A phenylalanine sits on the strand-rich surface of the target, the single-stranded DNA-binding protein of Intestinibaculum porci, offering its ring to an 83-residue helical minibinder. Every structure and effect described here is predicted; none comes from a binding measurement.

Target sequence: MNSVQLIGNIATDLTLSKTQNGKDVVRFLLAVNFRDHADFIPVEAWNNLALNVHQYCQKGSKIAVVGYLHQYNTMEEEKRHLHIRVVAMQVDFLSPHVNDILDDEWSDEAEE

Starting binder: NNGEEEEEEEYEERLEELMESLMHNFVVELKESEQPEEELNFTMSALKVLLEKAKSPRFKRFARRMIEKAKRIFEREMRERAQ

Co-folded model of the target and the binder:
């Protein structure tokens, strides 16, 4: 079993990219609080989830992530570097965004 | 106190390791990306966030060097693609 659950705030700007195979991907750091500091967890989302994260979230957005750990290697000057990141399978949006507000027919609510 | 200083130093060391990991990933992804500006945007955003967490002058200098290194790597790649 390989499962990770995180709650945190998106710490970086969201950039939507496309791989050589034409798949959409969004990469970001998720700030997860631990004691007096934040841990910054690399997260990536693919395809439709990437499009949704990019459309409905921004730096500072609070989200919940369900995903798995993925190990990969990079080669730099004949040296292998081991990396671990979270591949998101599900993202729940825990704070409203401007786009969410515009979808709400109560956009001029006095309660604000 | 000495406990808080040691915890902060350990935290900054973890952030340095993360920055090195981001740079290694950036080098590889940049060479294969059809959207190199987006690879730079992510890497710069991440490095700047980590720079803002810095408290010690040593860590701030390290983070600024990584930011400048990312820019140089990007510029070199763009020149190579223009050939």

That ring is the target's Phe40, and the binder's first two helices meet beside it. Each step makes changes to the binder's parent sequence, the best design so far, and is compared with it.

What happens when E39L/L50F alters the second helix? The design ranks far lower, with no reliable bound structure. Binder Glu39 had formed a salt bridge with target Arg27, which leucine cannot do, and binder Leu50 had rested on target Phe40, where a ring may be too bulky. Either change could be responsible.

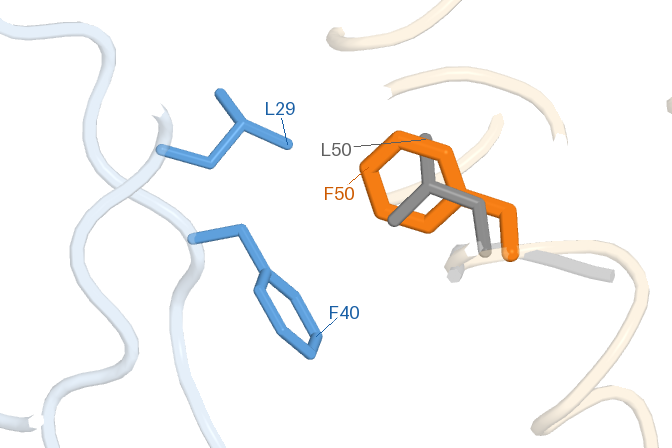
L50F beside target Leu29 and Phe40, with the old side chain gray, the new one orange and target residues blue. The close-ups each come from a single predicted structure, whose polar contacts are dashed; a bond that most other predictions lack is treated as absent in the text.

How does Y11E/H24E fare in the first helix? It is expected to be a much weaker binder. Binder Tyr11 lay against target His37 and hydrogen-bonded to the Ala38 backbone, whereas glutamate only grazes His37. Binder Glu24 finds hydrogen bonds but puts negative charge near target Glu76, the former partner of the histidine, and probably repels it.

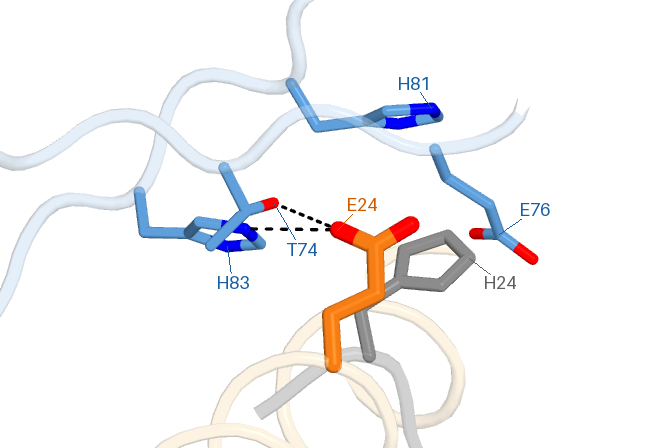
H24E among target Thr74, Glu76, His81 and His83.

What does E34A do in the loop between these helices? It ranks far higher and becomes the parent sequence. Binder Glu34 had no lasting contact, while alanine touches target Gln20 and makes a backbone-to-backbone hydrogen bond with Lys18. The small side chain may let the loop settle against the edge of this target strand.

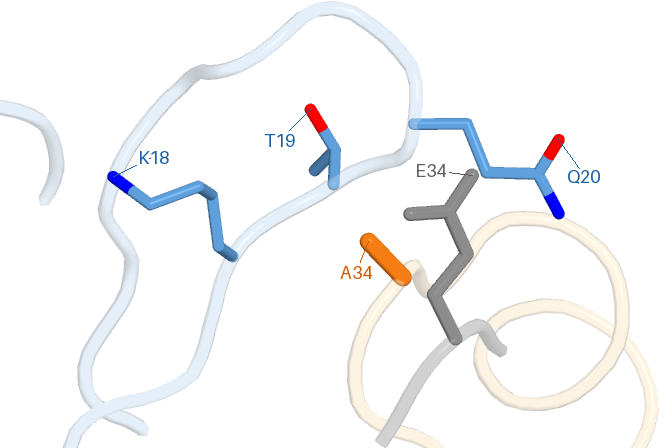
E34A near target Lys18, Thr19 and Gln20.

What follows from K31Q/E38D, on either side of that loop? The pair ranks lower. Binder Asp38 adds a hydrogen bond to target Ser17 and contact with Thr15, but Gln31 loses the backbone hydrogen bond that lysine made to target Gln20. Binder Ser33 also releases the target's Lys18 backbone, suggesting a looser loop.

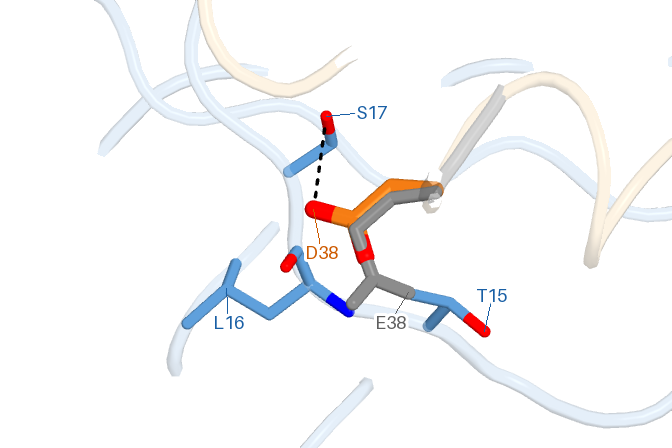
E38D beside target Thr15, Leu16 and Ser17.

And Y11S/E29Y? A weaker binder is expected. Serine at binder position 11 gives up the tyrosine's hold on target His37 and Ala38. Binder Tyr29 lies against target Arg27 and Arg85 but cannot replace the glutamate's salt bridges to them. Both losses are plausible causes.

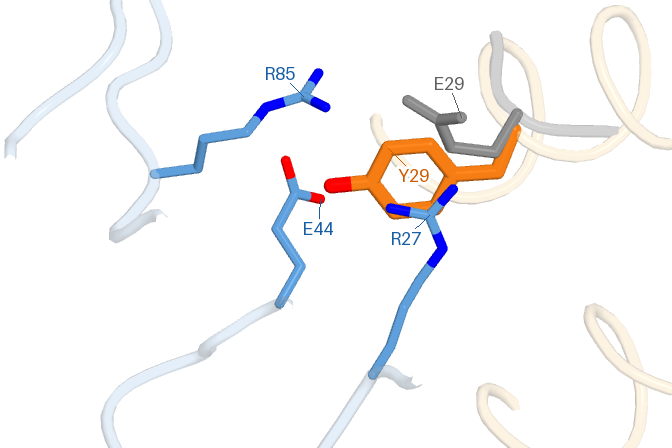
E29Y with target Arg27, Glu44 and Arg85.

Where does Q35K/E39D rank? It ranks higher and is carried forward. Binder Lys35 trades glutamine's hydrogen bond to the target's Lys18 backbone for packing along Ser17 and Lys18. Binder Asp39, though shorter than glutamate, keeps the hydrogen bond to target Ser17 and the salt bridge to Arg27. The loop may fit more snugly, but neither change can be credited alone.

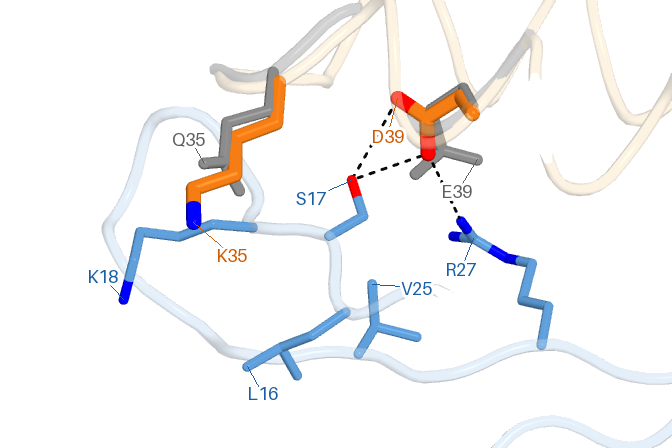
Q35K/E39D near target Ser17, Lys18 and Arg27.

What effect does F42Y have in the second helix? The ranking is about the same, so the parent sequence stays. Either ring at binder position 42 rests on target Arg27 and Phe28, and the added hydroxyl finds no evident partner.

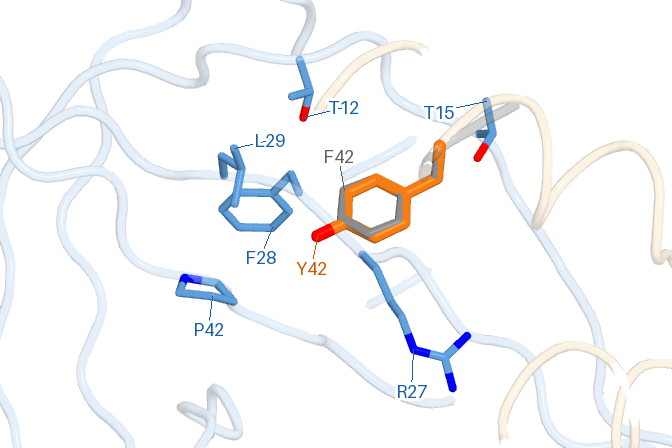
F42Y against target Arg27 and Phe28.

What comes of A34F/D39Y? This step ranks far lower, and the binder cannot be placed with confidence. Binder Ala34 sat close against target Lys18 and Gln20, where phenylalanine may not fit. Tyrosine at binder position 39 also removes the charge that paired with target Arg27.

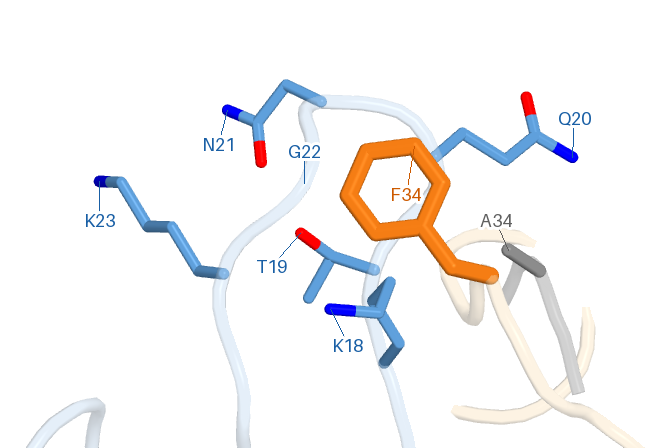
A34F, laid onto the parent's pose, near target Lys18, Thr19 and Gln20.

How does K31Y/E38Q compare? It is expected to bind much more weakly, and no dependable complex emerges. In the parent sequence, binder Lys31 only brushes target Gln20, while binder Glu38 runs along target Thr15, Leu16 and Ser17. These contacts do not explain so large a drop.

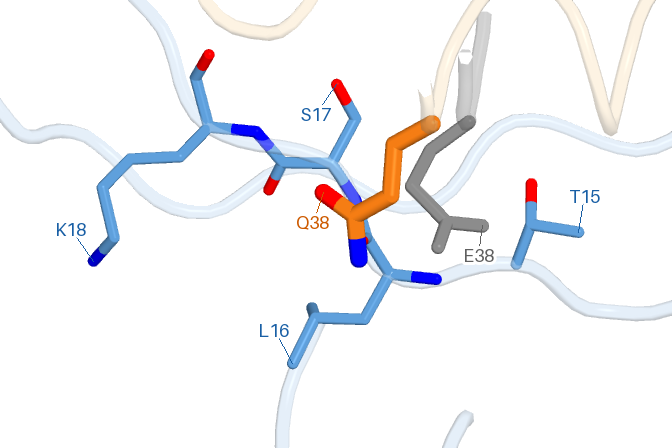
E38Q, laid onto the parent's pose, beside target Thr15, Leu16 and Ser17.

What about H24R/E38N? The ranking hardly moves, and the pair is not kept. Binder Arg24 lies on target His81 and His83 as histidine did, but lacks its hydrogen bond to Glu76. Binder Asn38 stays against target Thr15 and Ser17 and hydrogen-bonds to the Leu16 backbone, so an acid seems unnecessary here.

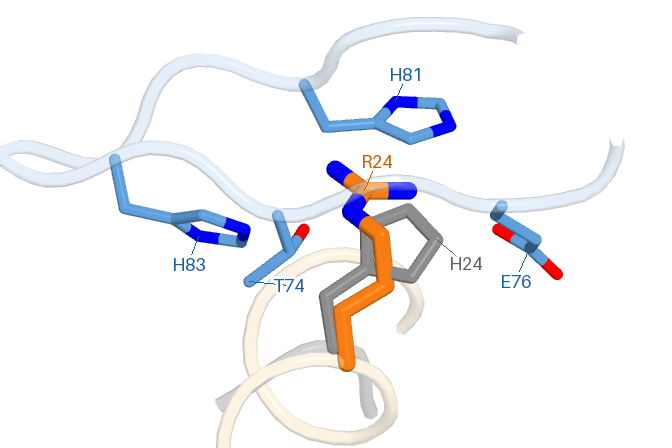
H24R with target Glu76, His81 and His83.

What does E29F do on its own? It ranks lower. The binder's new ring touches target Arg27, Trp46 and Arg85, but the salt bridge to Arg27 disappears. Together with the earlier tyrosine, this suggests that negative charge is worth more here than aromatic contact.

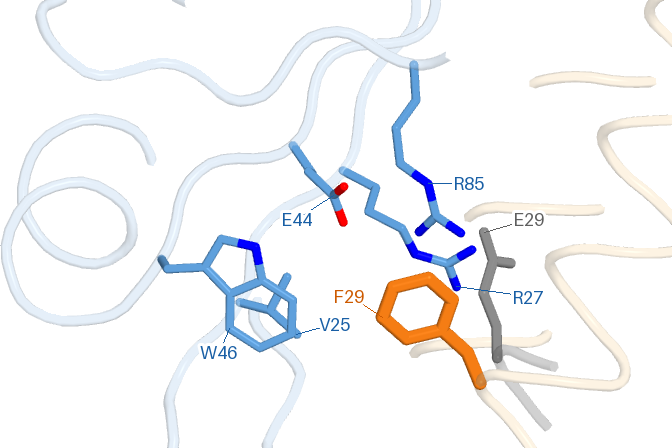
E29F among target Arg27, Trp46 and Arg85.

How does E8R/L50M turn out? It ranks level with the parent sequence, which is retained. Binder Arg8 drops the glutamate's hydrogen bond to target His37. Binder Met50 leaves target Leu29 but still covers Phe40, so a flexible hydrophobic chain appears adequate.

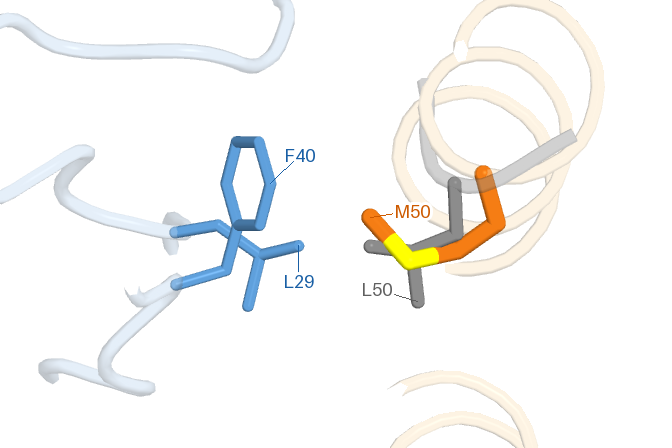
L50M beside target Leu29 and Phe40.

What happens with E8T/E38S? Expected binding is essentially unchanged, and neither change is adopted. Binder Thr8 makes no lasting contact with target His37. Binder Ser38 keeps the hydrogen bond from its own backbone to target Thr15, which needs no long side chain, and adds one to the Leu16 backbone.

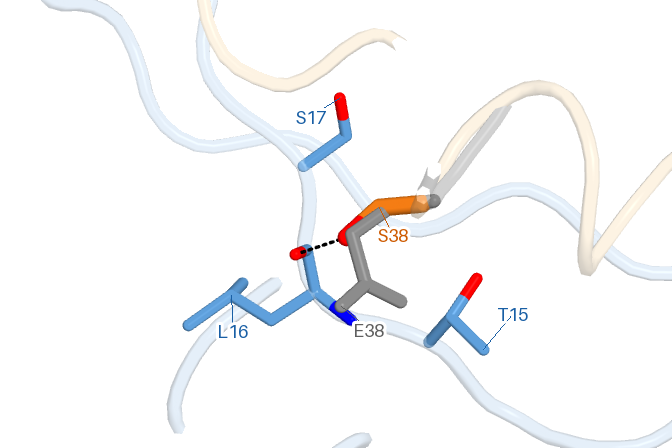
E38S next to target Thr15, Leu16 and Ser17.

Where does E8D/V49L land? It ranks about the same and is set aside. Binder Asp8 scarcely reaches target His37, again suggesting that the glutamate's hydrogen bond is dispensable. Binder Leu49 contacts target Ala11 and Phe40 just as valine did.

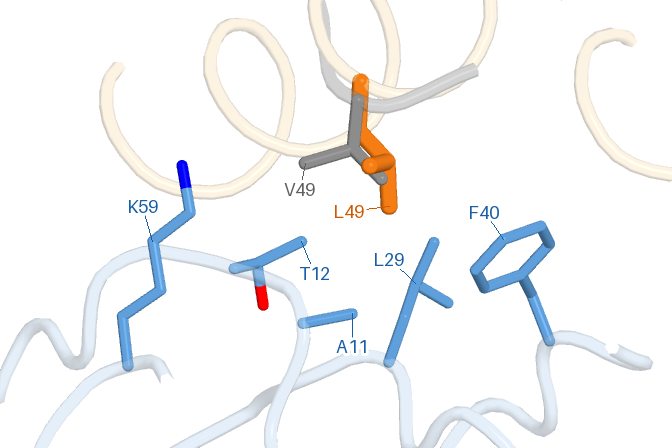
V49L near target Ala11 and Phe40.

What does S33H/K35W do to the loop? The design ranks far lower. Binder His33 keeps serine's backbone hydrogen bond to target Gln20 and adds contact with Thr19, while binder Trp35 covers target Ser17 and Lys18 as lysine did. However, binder Ala34 loses its packing against target Lys18, and binder Glu38 its packing against target Thr15 and Leu16. The rings may push their neighbors out of place.

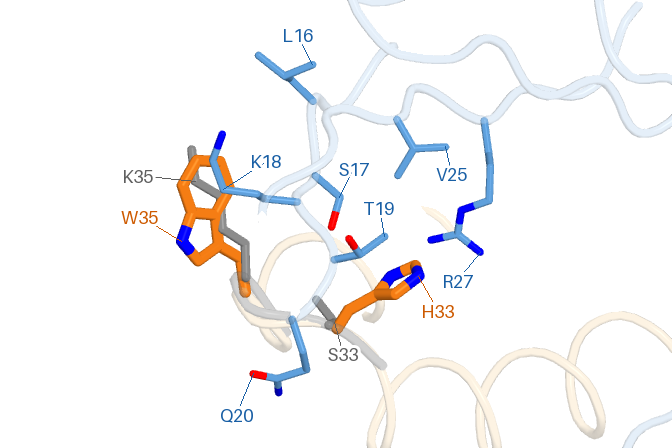
S33H/K35W along target Ser17, Lys18, Thr19 and Gln20.

How does H24R/N25M fare? It is expected to be a stronger binder and becomes the parent sequence. Binder Arg24 turns histidine's hydrogen bond with target Glu76 into a salt bridge. Binder Met25 gives up asparagine's hydrogen bond to target Tyr72 and lies against both Tyr72 and His83. Arginine formed no such bridge alongside E38N, so methionine may help position it, though N25M is never tested alone.

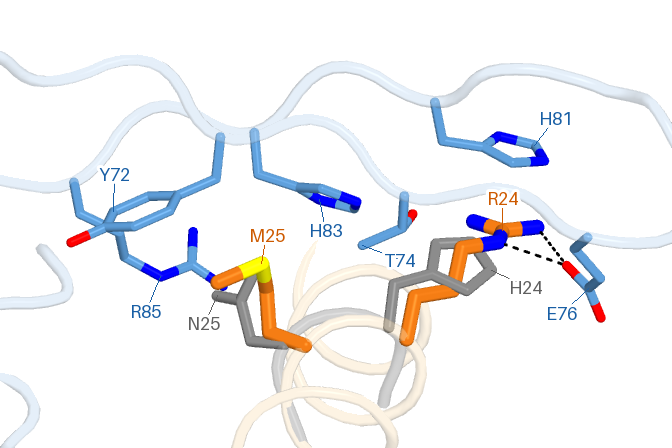
H24R/N25M with target Tyr72, Glu76, His81 and His83.

The best design overall therefore carries H24R/N25M/E34A/Q35K/E39D. It ranks far higher than the start, and its interface is predicted with confidence.

Final binder: NNGEEEEEEEYEERLEELMESLMRMFVVELKESAKPEEDLNFTMSALKVLLEKAKSPRFKRFARRMIEKAKRIFEREMRERAQ

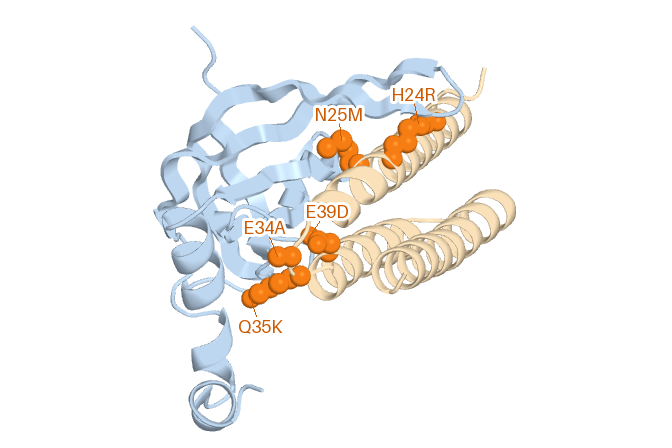
The whole final complex, with the target pale blue, the binder pale orange and side chains that differ from the start as orange spheres.

What does this target want from a binder? The predictions favor a loop lying close along target Ser17 to Gln20, with alanine at binder position 34, the clearest single gain, flanked by Ser33 and Lys35. They favor acids at binder positions 29 and 39 to meet target Arg27, and binder Arg24 with Met25 to engage target Glu76, Tyr72 and the nearby histidines.

Around target Phe40, the favored design places binder Leu15, Leu18, Val49 and Leu50, with leucine tolerated at 49 and methionine at 50. Binder position 42 takes phenylalanine or tyrosine, and binder Tyr11 appears worth keeping against target His37. Binder position 8 is permissive, and 38 accepts serine or asparagine.

The predictions disfavor a ring in place of binder Glu29. Less certainly, since these changes came in pairs, they also argue against bulky rings in the binder's loop or at position 50, replacing its Lys31, losing its acid at 39, and placing an acid opposite target Glu76.